Biochemist: The target is a DUF3168 domain-containing protein from Roseobacteraceae, possibly one domain of it: MIEPSIAFQTAVRTALVTDPAVSALVPANSVRAGSTRPENLPCIILANPVTQHLGRTACGGYLTRVLINLHIWALEEGADMARQIGGAVSLALWDAPPTAEVGIDAFERPSFSFMRDPDPQLAYCHGVGTVEGAIRWRV

The starting binder is a nanobody: EVQLVESGGGLVQPGRSLTLSCAASGFTVSDYTMGWYRQAPGKQRELVAAINKTGTYYADSVKGRFTISRDNAKNSIYLQMNSLRPEDTALYYCAATEHDSDERYWGQGTQVTVSS

The predicted pose of the binder on its target:
Amino acid sequence: MIEPSIAFQTAVRTALVTDPAVSALVPANSVRAGSTRPENLPCIILANPVTQHLGRTACGGYLTRVLINLHIWALEEGADMARQIGGAVSLALWDAPPTAEVGIDAFERPSFSFMRDPDPQLAYCHGVGTVEGAIRWRV
Amino acid sequence: EVQLVESGGGLVQPGRSLTLSCAASGFTVSDYTMGWYRQAPGKQRELVAAINKTGTYYADSVKGRFTISRDNAKNSIYLQMNSLRPEDTALYYCAATEHDSDERYWGQGTQVTVSS
């Protein structure tokens, strides 16, 4: 049995680290879960998973909506590097990523908002987006 | 020791073609995401093209004109640049991104200048 938020997060991360544009821009170890605090730049952080159980399927499984926040951080004297990463992520996640043990019955690709870090001594740009899927899974 | 050595840059007229080469040592190019980047004066470095096991990527500004390729026997990647424009003038870098590292490896760059 694979928990649906873990399965979806894994599928999203795998799609990002294997995409030629994303992997060229962001090393695989910098596409990570955990703290949203940027330590290595650039990075993509998968954070704050939310599950909403929607019910049972006709074939004896379960349907769960999963939302995951995506945080893009880059060093920037404008917003260009973070926006280039966001474009690559959006294309890599244009459609539902492949999965091994679950199904994705609906998928919402991410859209990003970009902002400069308010600390004037840091030259960071921050992109925030959300990716969402309806995950079909079984016990 | 990882090394990336670019070659093939030069001065060319608009509409002409160049082929850039990047020879890699210390790792196998087919195991990495390989990319061509460029940096024009006063601008940030941008990804132009990339290749890995899952496919290729091209920036919109070069799509249809540039082609990235990989030769595993020579452990090298190439950038075929056709229909060159003055806005393609930049220092072009080869880069390798390792799956399990925070490290990205860069060559020293090769200059491409497109001018009448």

How does it sit?

Structural biologist: All structures and binding outcomes here come from computation, not measurement. Numbering runs sequentially along each chain, without an antibody scheme.

The nanobody covers a mostly helical stretch of the target, T18 to N29. In CDR1, T33 lies against target P20, S23 and A24. In CDR2, A50, N52 and Y57 gather around target P20. Framework Y37 hydrogen-bonds to the backbone of target A24, and L47 rests on A24 and L25. CDR3 runs along the rest of the stretch and reaches target N40 in a loop.

Biochemist: What happens in the first trial, T33->Y/Y57->I?

Structural biologist: Predicted binding is sharply reduced. Binder T33 hydrogen-bonds to target S23, and Y57 covers target P20 and A21, but the variant has no reliable placement. Crowding at 33 or lost aromatic packing at 57 could be responsible; the pair cannot tell us which.

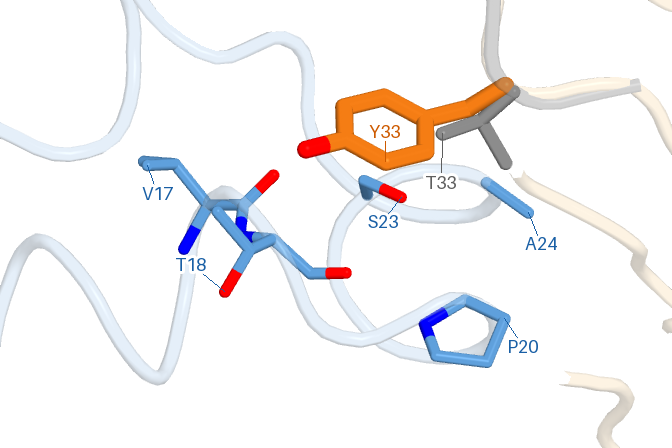
T33->Y overlaid on the earlier pose, with the old side chain gray, the new one orange, and target V17, T18, P20, S23 and A24 blue. Throughout, dashed lines are the polar contacts of just the one model drawn; the text counts only contacts that most of the models share.

Biochemist: And T54->Y in CDR2?

Structural biologist: The modelled interaction gets stronger, making this the best design so far. Threonine touches target T18 and hydrogen-bonds to its backbone. Tyrosine gives up the bond but keeps the contact, so its broad ring may pack well enough to repay the loss.

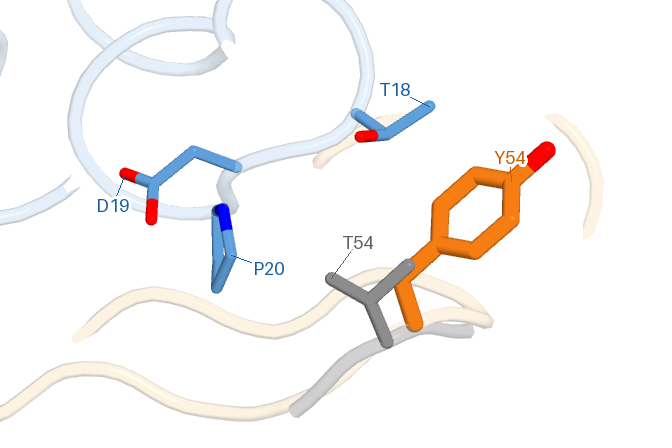
T54->Y beside target T18, D19 and P20.

Biochemist: With Y54 in place, what about D102->Y in CDR3?

Structural biologist: It is expected to reduce affinity greatly. Aspartate hydrogen-bonds to target N40, whereas with tyrosine no convincing complex emerges. A bulky ring probably cannot reproduce the short carboxylate's polar contact.

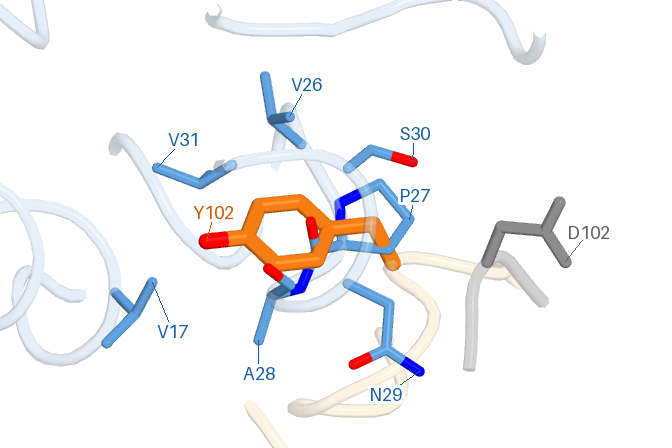
D102->Y superimposed on the earlier pose, near target V17 and V26 through V31.

Biochemist: How does the CDR2 pair N52->W/T56->Y fare?

Structural biologist: It underperforms badly in silico, with no dependable pose. Binder N52 rests on target P20 and hydrogen-bonds to S23 and the T18 backbone, while binder T56 only grazes P20. Tryptophan plausibly disrupts those bonds, though either mutation could contribute.

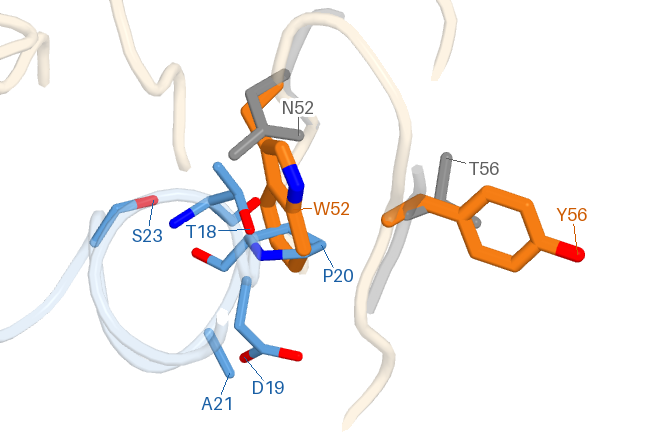
N52->W/T56->Y on the earlier pose, with target T18 through A21 and S23.

Biochemist: What does D102->L do?

Structural biologist: The modelled interaction gets much weaker, and the binder's position becomes uncertain. Leucine is closer to aspartate in size, but its side chain cannot hydrogen-bond to target N40. Alongside the tyrosine result, that suggests polarity or charge matters here.

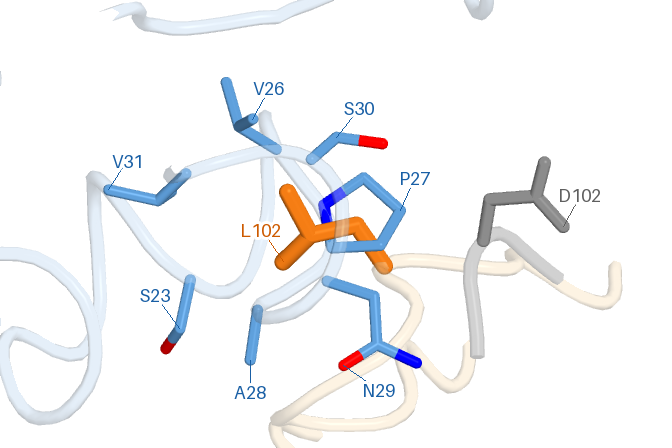
D102->L overlaid on the earlier pose, near target S23 and V26 through V31.

Biochemist: And D100->S, in the same loop?

Structural biologist: Predicted binding is greatly reduced, leaving no trustworthy pose. Binder D100 bonds to target N29 through its own backbone, which serine also has, so that contact doesn't explain the result. Perhaps the aspartate side chain holds CDR3 in shape.

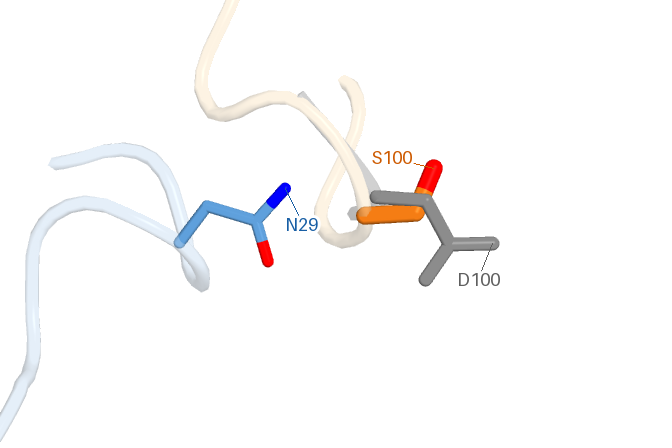
D100->S on the earlier pose, beside target N29.

Biochemist: What about T56->N?

Structural biologist: Predicted binding is essentially unchanged, and T56 stays. Both small polar residues merely brush target P20, as fits a peripheral position. The bond from binder D102 to target N40 disappears without evident cost, so that bond alone may not explain the value of D102.

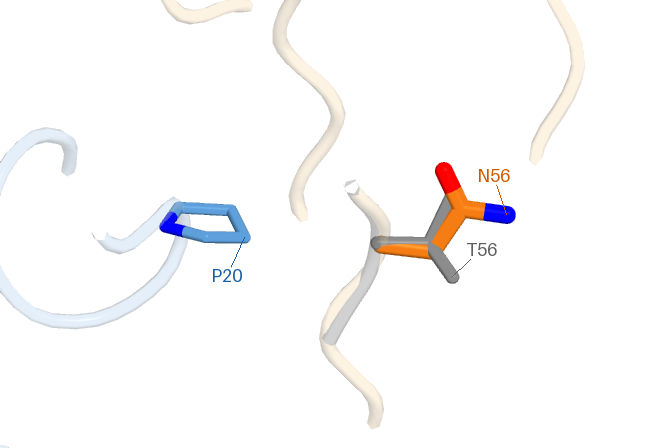
T56->N next to target P20.

Biochemist: How does N52->D compare?

Structural biologist: It underperforms by a wide margin in silico and cannot be placed with confidence. Aspartate keeps asparagine's shape but trades its hydrogen-bond donor for a negative charge. That would likely suit the backbone carbonyl of target T18 poorly and could upset the bond to S23.

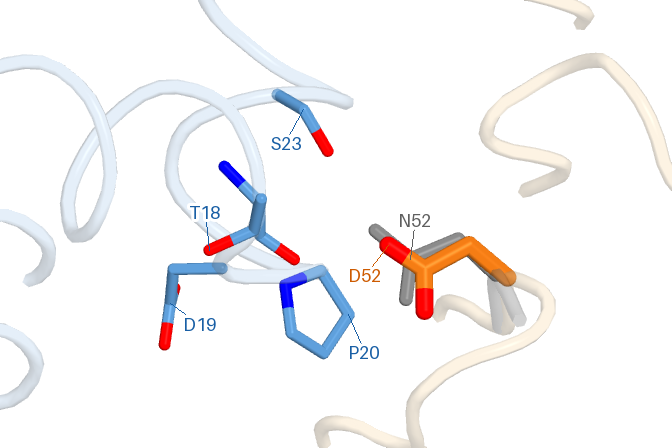
N52->D superimposed on the earlier pose, with target T18, D19, P20 and S23.

Biochemist: And E98->D in CDR3?

Structural biologist: This mutation is expected to enhance affinity and is carried forward. Glutamate skims target P27 and A28, while the shorter aspartate makes no lasting contact, and binder H99 loses its packing against target V17. The contacts don't account for the gain; an effect on loop shape is possible.

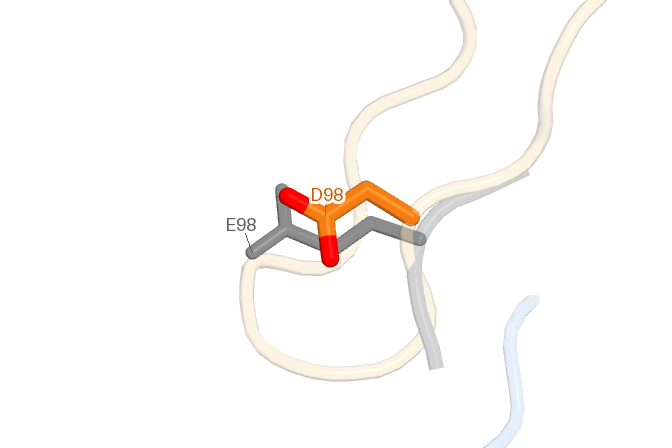
E98->D, with no target residue close enough to draw.

Biochemist: Building on Y54 and D98, what does I51->L do?

Structural biologist: Predicted binding is reduced, so I51 remains. This CDR2 isoleucine has no steady contact with the target, and leucine only just reaches P20. Farther away, framework Q44 loses its packing on target A79, hinting that the altered branching shifts how the nanobody sits.

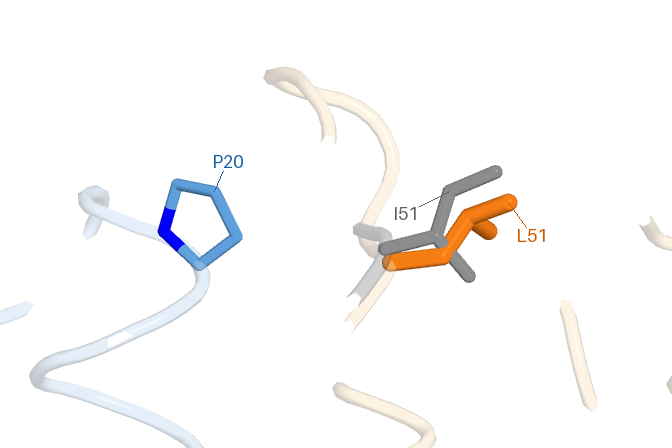
I51->L near target P20.

Biochemist: What about N52->H/G55->S?

Structural biologist: The modelled interaction gets far weaker, with no settled pose. The pair replaces the asparagine that bridges target T18 and S23 and adds a side chain where glycine lightly touches P20. This trial cannot separate the two effects.

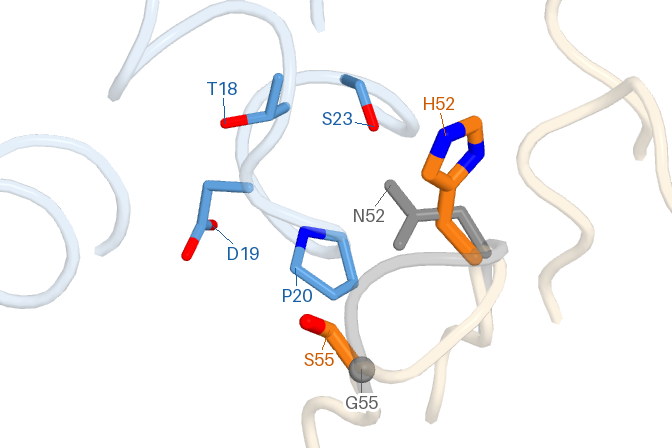
N52->H/G55->S overlaid on the earlier pose, beside target T18, D19, P20 and S23.

Biochemist: And Y58->I/E103->K, in CDR2 and CDR3?

Structural biologist: That pair outperforms the best design so far in silico, and both mutations are kept. Neither position contacts the target steadily, before or after, although framework Q44 moves its packing from target A79 to D80. The smaller side chain at 58 or the charge reversal at 103 may act indirectly, but neither can be credited alone.

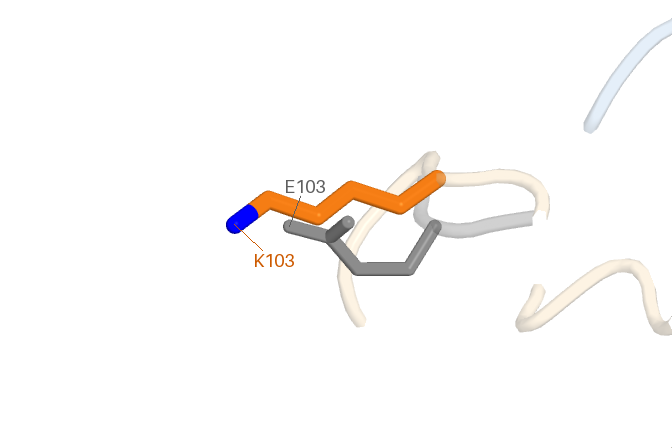
E103->K, with no target residue near enough to show.

Biochemist: On that background, how does G55->I do?

Structural biologist: It is expected to reduce affinity substantially. Glycine barely meets target P20, and the isoleucine variant finds no reliable placement. There may be no room for a branched side chain, or CDR2 may need a backbone turn that glycine makes easily.

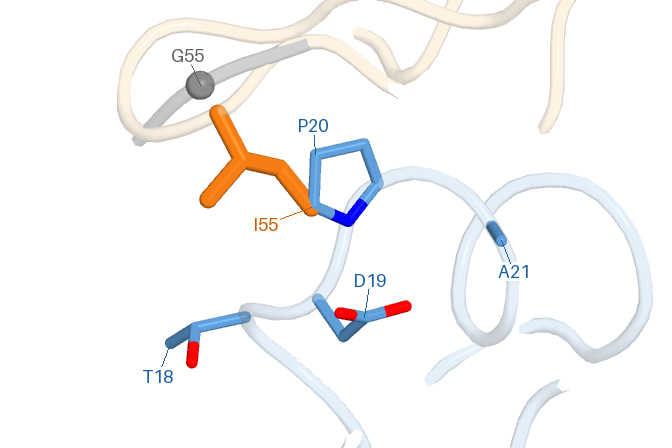
G55->I on the earlier pose, with target T18 through A21.

Biochemist: And G55->M?

Structural biologist: Predicted binding is again sharply reduced, and the pose is unresolved. Methionine is flexible and unbranched, so branching alone is an unlikely explanation. Both results fit a need for glycine's small size or backbone freedom beside target P20.

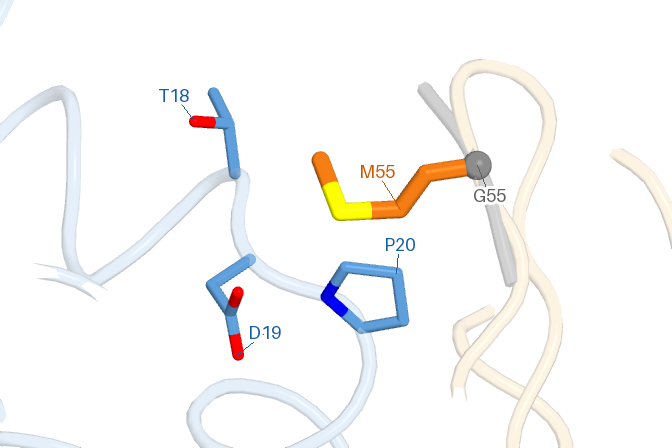
G55->M superimposed on the earlier pose, near target T18, D19 and P20.

Biochemist: What happens with H99->D in CDR3?

Structural biologist: The modelled interaction gets weaker. Histidine and aspartate both graze target S23, A28 and N29, but binder D102 loses its hydrogen bonds to target S30 and N40. Another negative charge in this acidic loop may displace D102, and new packing of binder Y57 on target P20 apparently doesn't compensate.

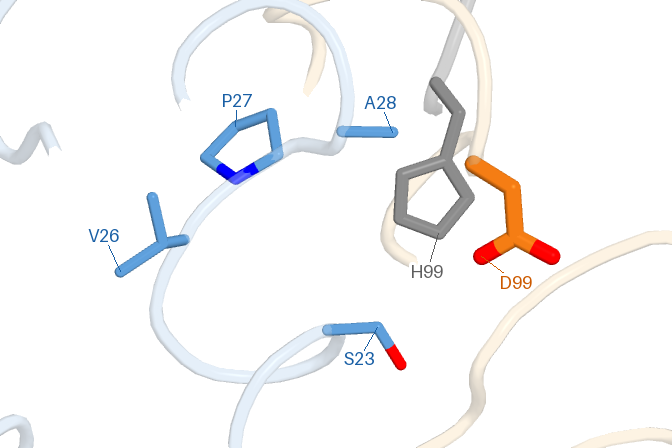
H99->D beside target S23, V26, P27 and A28.

Biochemist: What about N52->H by itself?

Structural biologist: It underperforms heavily in silico and yields no credible pose, even with G55 intact. Histidine can donate and accept hydrogen bonds, but its ring probably cannot match asparagine's geometry between target T18 and S23. With the aspartate result, this points to a need for both the amide's size and its chemistry.

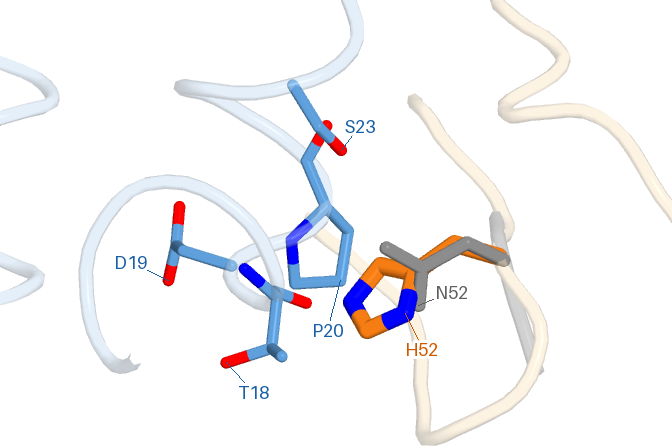
N52->H overlaid on the earlier pose, with target T18, D19, P20 and S23.

Biochemist: And H99->L?

Structural biologist: Predicted binding is reduced, so H99 stays. Leucine still brushes target S23 and A28 but exchanges a light touch on N29 for one on V17. The backbone of framework R45 also loses its bond to target Q84. Since acidic and hydrophobic replacements both cost contacts elsewhere, histidine may help orient the binder.

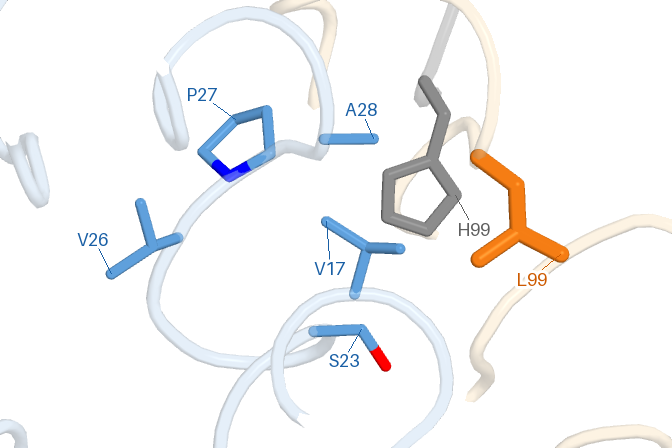
H99->L near target V17, S23 and V26 through A28.

Biochemist: Which design is best overall?

Structural biologist: The one carrying T54->Y/Y58->I/E98->D/E103->K: EVQLVESGGGLVQPGRSLTLSCAASGFTVSDYTMGWYRQAPGKQRELVAAINKYGTYIADSVKGRFTISRDNAKNSIYLQMNSLRPEDTALYYCAATDHDSDKRYWGQGTQVTVSS

Its predicted binding is greatly improved over the start, and its interface is modelled with confidence. Of the mutated residues, only Y54 steadily touches the target.

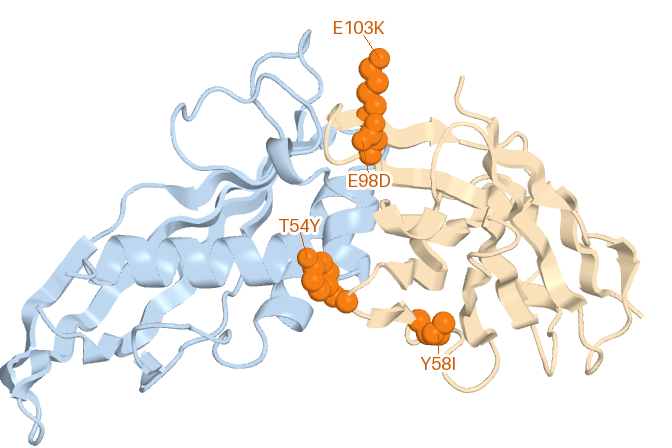
The final complex, with the target pale blue, the binder pale orange, and side chains that differ from the start as orange spheres.

Biochemist: So what does this target want from a binder?

Structural biologist: The predictions favor compact polar residues that bond to the target's helical stretch: binder N52 to T18 and S23, T33 to S23, and T97 to the A24 backbone, which binder Y37 also engages. Around them, hydrophobic and aromatic side chains supply packing, with binder A50 on P20, Y54 on T18, Y57 on A21, and L47 on A21, A24 and L25. At the edges, binder D102 offers a carboxylate to target S30 and N40, while framework Q44 and R45 reach target E77, D80 and Q84.

Behind those contacts, the predictions prefer I51, G55, D98, H99 and D100 in the binder, plus I58 and K103 as a pair. They disfavor replacing the amide at 52, adding bulk at 55, putting leucine or tyrosine at 102, and combining Y33 with I57. Light contact does not mean a position is free to change: 56 tolerates asparagine, but the replacements tried at 55 and 99 all reduce predicted binding.